How does a binder grip a largely helical surface where greasy side chains and exposed backbone lie among charged groups? It has to cover the nonpolar patches without stranding a charge or crowding the helices. That is the problem posed by this carboxymuconolactone decarboxylase-like domain-containing protein from Alphaproteobacteria.

Target sequence: MVAVDLGRYILKFSYGDVFSTPGLDIKSRELASVAALTARGTMAHEMPLKVHVQGALNTGATRQEVSEAILHMLPYAGFSRVQSAMALAGEVFSQQ

Starting minibinder: DDDIKEIEIYIGGADSKDIKVKDDDEGGEDSERTRRRLVSLLYYVFSVGLLKNSEDNKELLKYLLNGNLTFDEMVDIILDHYGDIPI

All structures and binding outcomes here come from computation, not measurement. Each candidate is one mutation of the binder, made on the best design so far and compared with it.

The binder's Asp72, in helix 4, forms a salt bridge with the target's Lys12. What's the verdict on D72E? Neutral: predicted binding is about the same. Glutamate keeps the bridge, which apparently tolerates either length of acid.

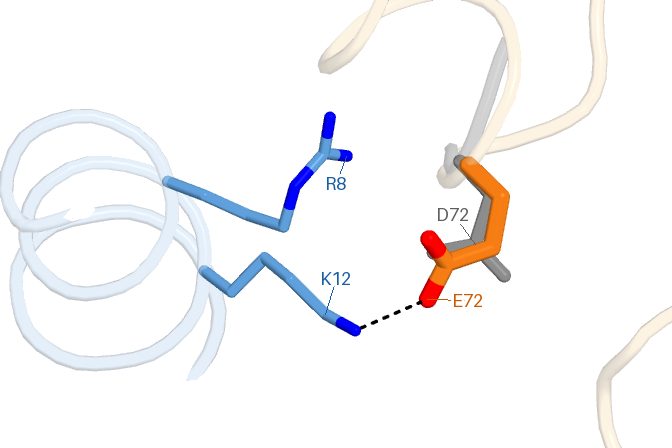
D72E near the target's Arg8 and Lys12, with the old side chain gray, the new one orange and target residues blue. Each close-up shows one of several predicted models, with close polar atoms joined by dashes; the text goes by what most predictions agree on, which may be fewer bonds.

The binder's Gly83 sits in a loop, without lasting target contact. May I ask whether G83L is bad news? Yes, predicted binding weakens, and the complex has no reliable arrangement. The loop may need glycine's flexibility.

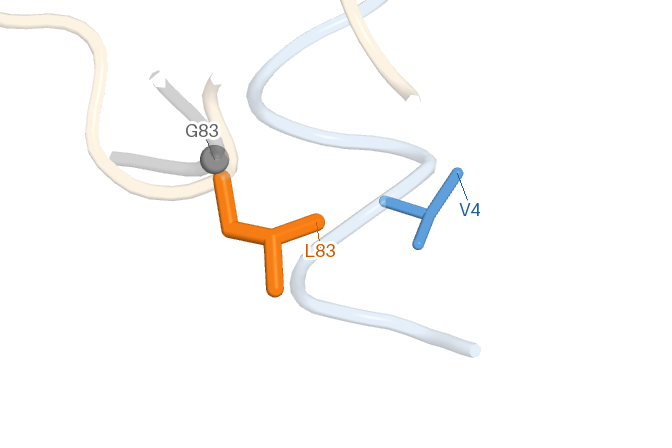
G83L near the target's Val4.

Arg37, in the binder's helix 2, pairs with the target's Asp17, hydrogen-bonds to the Gly16 backbone and touches Gly16 and Ser20. Is R37A a gain or a loss? Seemingly a loss in predicted binding, with the binder's placement uncertain. Alanine presumably lacks the reach and charge for this job.

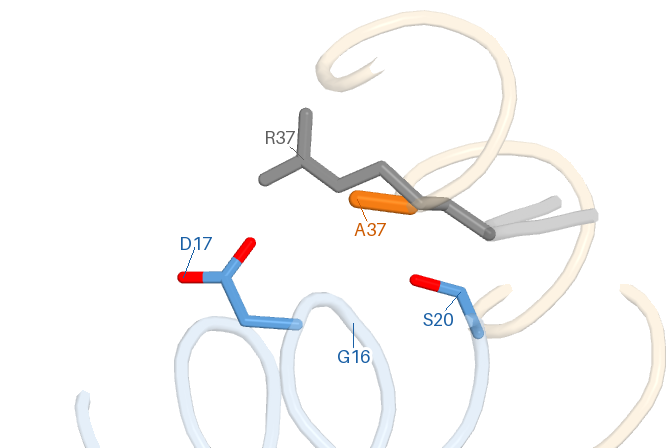
R37A with the target's Gly16, Asp17 and Ser20.

Ser47, also in helix 2, touches the target's Gln54 and hydrogen-bonds to Asn58 and the Gly55 backbone. What's the verdict on S47Y? Unfavourable, with weaker predicted binding. No dependable pose emerges, perhaps because a ring cannot fit so close to the target's helix.

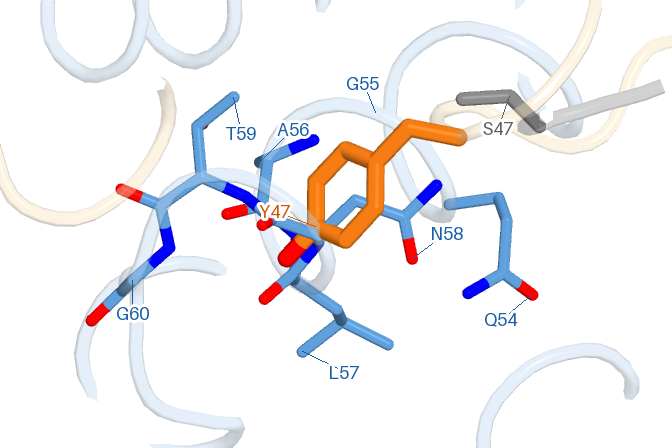
S47Y laid onto the earlier design's pose, beside target residues Gln54 through Gly60.

Tyr44, in helix 2, rests against the target's Leu11, Tyr15 and Val51. Is Y44R bad news? No, predicted binding is neither better nor worse. Arginine still touches Tyr15 and Val51 and hydrogen-bonds to Tyr15, which may make up for leaving Leu11.

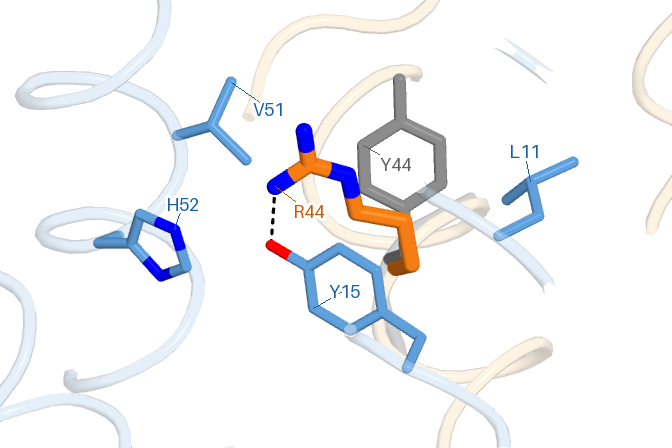
Y44R with the target's Leu11, Tyr15, Val51 and His52.

The binder's Leu41, in helix 2, lies against the target's Leu11. Would you call L41E a gain or a loss? A predicted loss, leaving the docking in doubt. Burying an acid against a greasy side chain is probably costly.

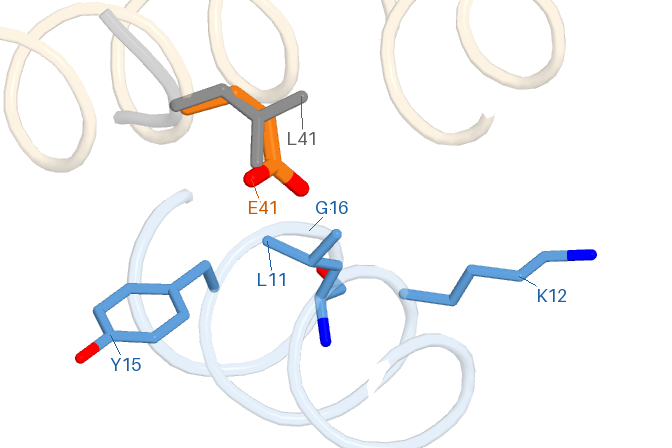
L41E with the target's Leu11, Lys12, Tyr15 and Gly16.

What's the verdict on Y44M, replacing the ring that meets the target's Leu11, Tyr15 and Val51? Neutral, with predicted binding essentially unchanged. Methionine keeps only Tyr15, but the binder's Val48 and Pro86 now reach Val51, possibly compensating.

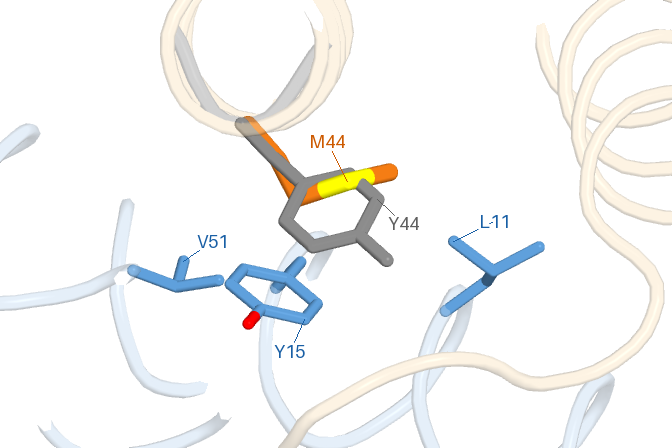
Y44M with the target's Leu11, Tyr15 and Val51.

Val75, in the binder's helix 4, touches the target's Leu11 and Lys12. Might V75D be bad news? Yes, predicted binding falls and the pose becomes unreliable. Despite the nearby lysine, aspartate likely pays too much for shedding water beside Leu11.

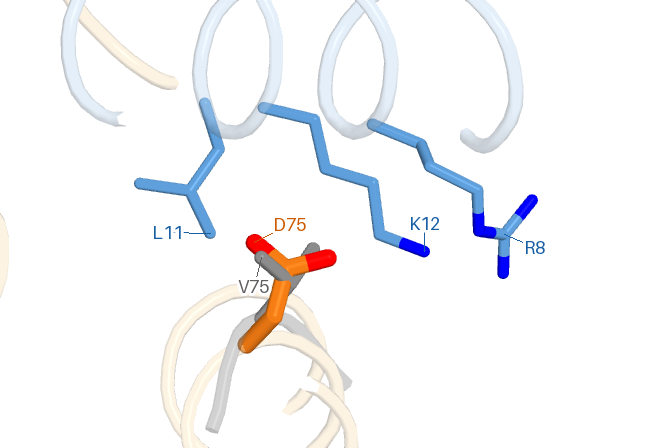
V75D with the target's Arg8, Leu11 and Lys12.

Is S47A a gain or a loss, given that the serine touches the target's Gln54 and hydrogen-bonds to Gly55 and Asn58? A large predicted gain, making this the best design so far. Alanine keeps only the Gln54 contact. A small, helix-favouring residue may suit this tight spot better than a hydroxyl whose bonds merely replace those it made with water.

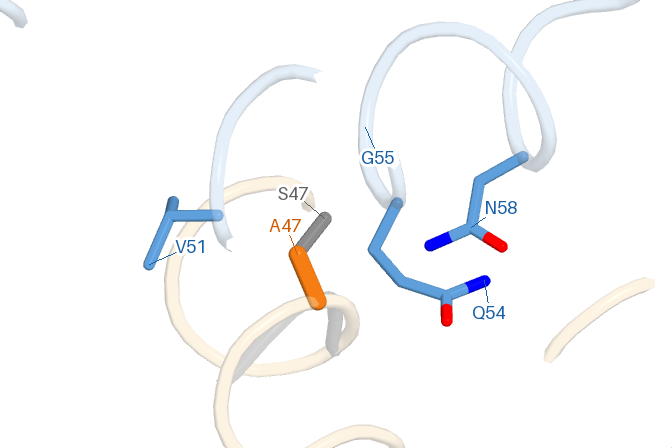
S47A with the target's Val51, Gln54, Gly55 and Asn58.

With Ala47 in place, Tyr44 still meets the target's Leu11, Tyr15 and Val51. What's the verdict on Y44H? Very unfavourable, with much weaker predicted binding. Histidine touches the target's Tyr15 and Phe19 and hydrogen-bonds to Glu30, leaving Leu11 and Val51. Methionine left those too without harm, so the cause is unclear, though a short polar ring may bury poorly here.

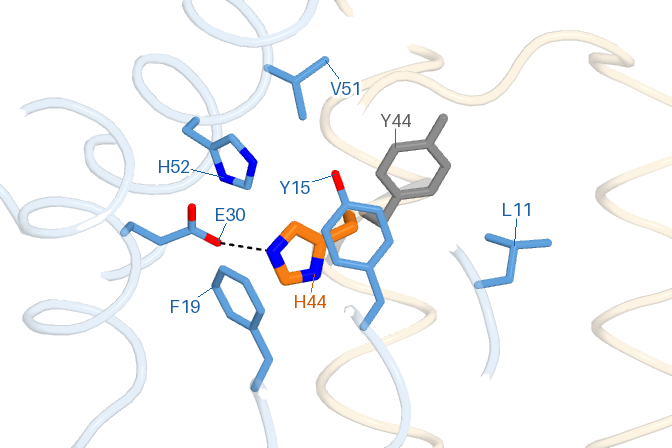
Y44H with the target's Leu11, Tyr15, Phe19, Glu30, Val51 and His52.

Tyr43, in helix 2, leans on the target's Ile26 and Thr59. Is Y43L bad news? Neither good nor bad, by prediction, so tyrosine stays. Leucine keeps both contacts, suggesting that nonpolar bulk is enough.

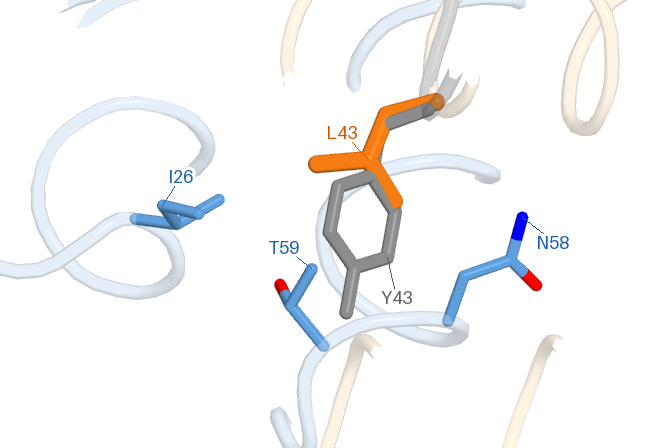
Y43L with the target's Ile26, Asn58 and Thr59.

Would L41F, replacing the leucine against the target's Leu11, be a gain or a loss? A large predicted loss. Phenylalanine still touches Leu11, but the binder's Arg37 loses its hydrogen bond to the target's Gly16. The larger ring may nudge the helix out of position.

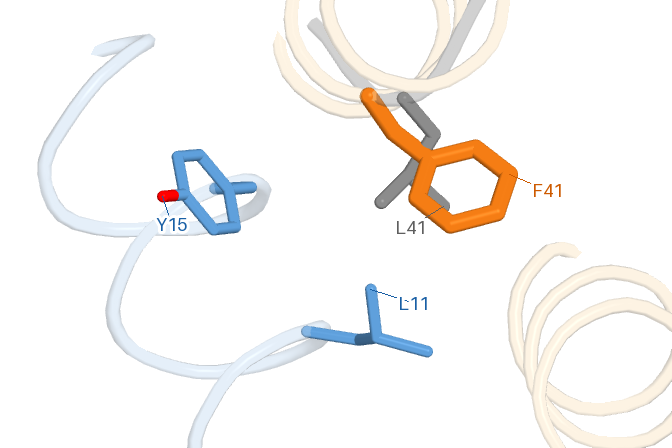
L41F with the target's Leu11 and Tyr15.

The binder's Ala47 touches the target's Gln54. What's the verdict on A47Q? Strongly unfavourable for predicted binding. Glutamine hydrogen-bonds to the target's Asn58, but the binder's Arg37, Tyr44 and Phe46 each lose a contact. As with tyrosine, the side chain seems too large.

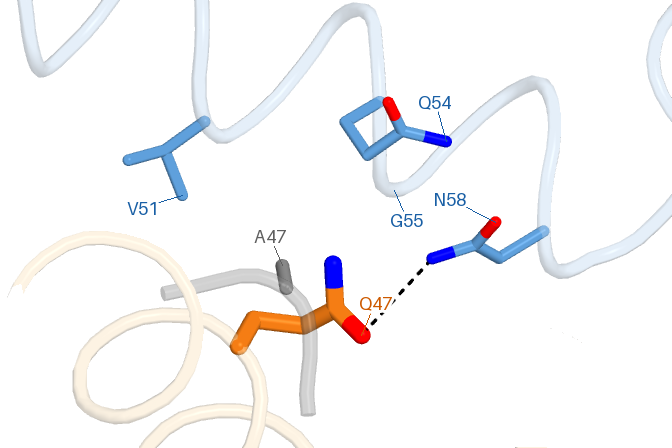
A47Q with the target's Val51, Gln54, Gly55 and Asn58.

May I ask whether L41V, shortening the side chain that meets the target's Leu11, is bad news? Yes, binding is expected to weaken. Valine only grazes the target's Leu11 and Tyr15. Taken with glutamate and phenylalanine, this suggests a nonpolar space sized for leucine.

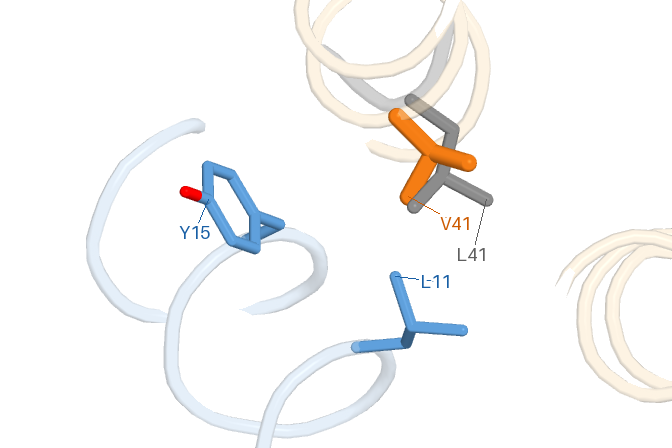
L41V with the target's Leu11 and Tyr15.

Ile85, in the binder's closing loop, covers the target's Gly7, Ile10 and Leu11. Is I85R a gain or a loss? Seemingly a loss in computed binding. Arginine finds no lasting partner, and the binder's Ile87 loses its backbone hydrogen bond to the target's Arg40. A charge probably suits this greasy patch poorly.

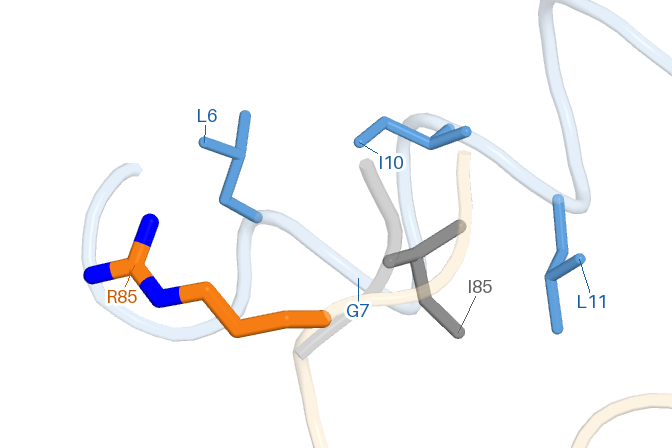
I85R with the target's Leu6, Gly7, Ile10 and Leu11.

Phe71, in helix 4, lies over the target's Lys12 and Gly16. What's the verdict on F71M? Unfavourable, with lower predicted affinity. Methionine keeps both partners, so the contacts give no explanation, though a flat ring may cover the glycine better.

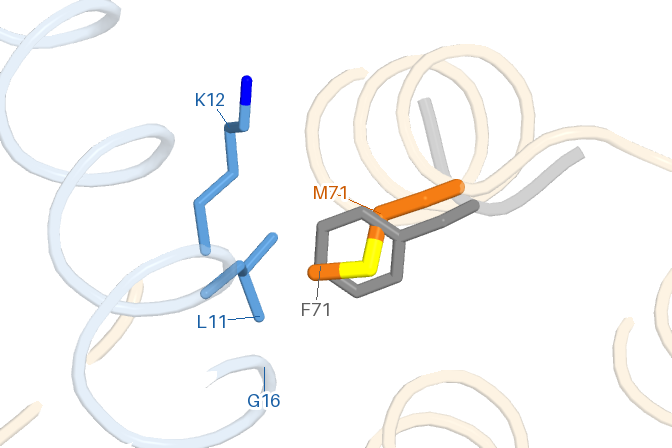
F71M with the target's Leu11, Lys12 and Gly16.

Lys52, in helix 2, only brushes the target's Met47 in the best design so far. Is K52W bad news? Yes, predicted binding drops sharply. Tryptophan does settle against Met47, and the contacts leave the drop unexplained.

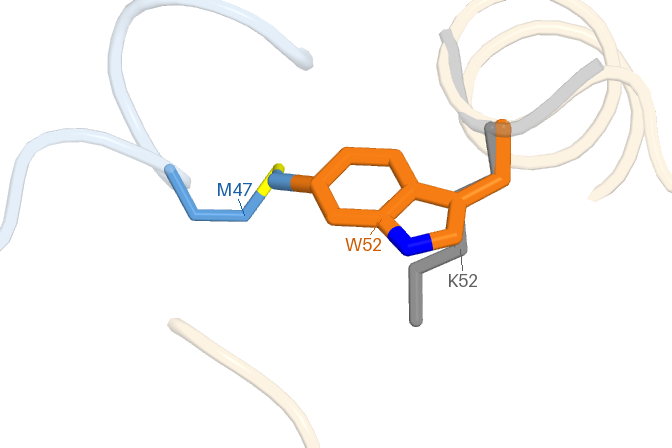
K52W with the target's Met47.

The binder's Leu50, in helix 2, touches the target's Gln54. Would you say L50A is a gain or a loss? A predicted gain, and it joins S47A in the best design so far. Alanine keeps the contact, while the binder's Val48 reaches the target's Val51, and its Ala47 and Leu51 part from the target's Gln54 and Met47, respectively. Less bulk may let the helix settle more comfortably.

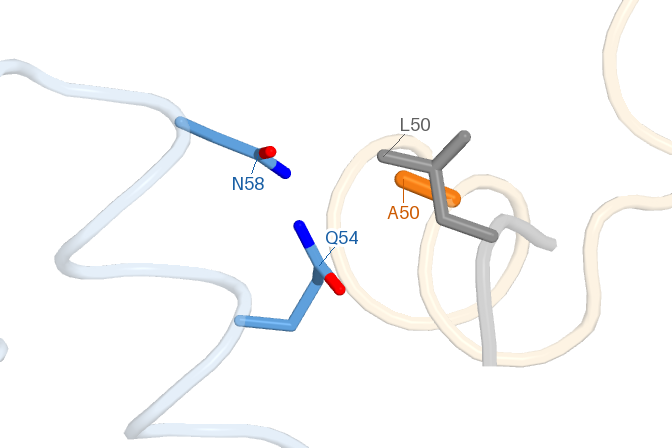
L50A with the target's Gln54 and Asn58.

What's the verdict on I85W, replacing the isoleucine over the target's Gly7, Ile10 and Leu11? Very unfavourable, with far weaker predicted binding. Tryptophan keeps Gly7 and Leu11 but misses Ile10, and the binder's Ile87 loses its bond to the target's Arg40. The ring is probably too bulky for the loop to lie properly.

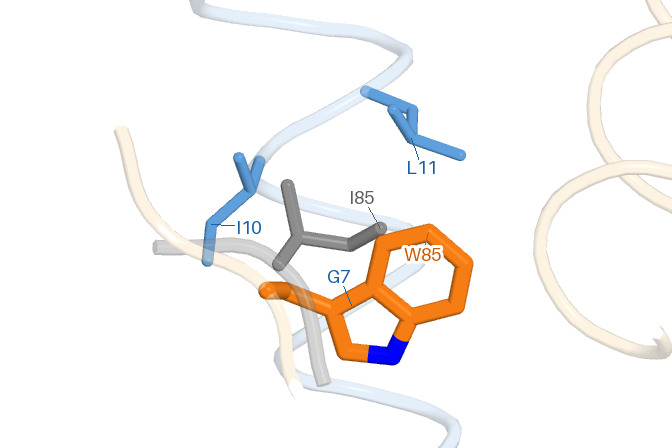
I85W with the target's Gly7, Ile10 and Leu11.

The best design overall carries S47A and L50A. It has a confidently modelled interface and is predicted to bind far better than the starting design.

Final sequence: DDDIKEIEIYIGGADSKDIKVKDDDEGGEDSERTRRRLVSLLYYVFAVGALKNSEDNKELLKYLLNGNLTFDEMVDIILDHYGDIPI

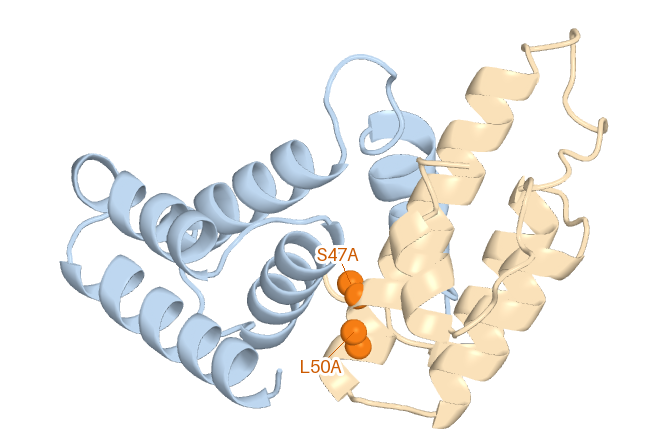
The whole final complex, with the target pale blue, the binder pale orange and the changed side chains as orange spheres.

So what does this target want? The predictions favour well-fitted nonpolar side chains around its Leu11, namely the binder's Leu41, Val75 and Ile85, with Phe71 over the target's Lys12 and Gly16. They favour arginine at binder position 37 to meet the target's Asp17, and alanine at 47 and 50, facing the helix that carries the target's Gln54. Binder position 72 accepts either acid, 43 accepts tyrosine or leucine, and 44 accepts tyrosine, arginine or methionine.

The predictions argue against charges at binder positions 41, 75 and 85, resizing Leu41, large side chains at 47, histidine at 44, tryptophan at 52 or 85, and leucine in place of the loop's Gly83. On this surface, fit appears to matter more than an extra hydrogen bond or contact.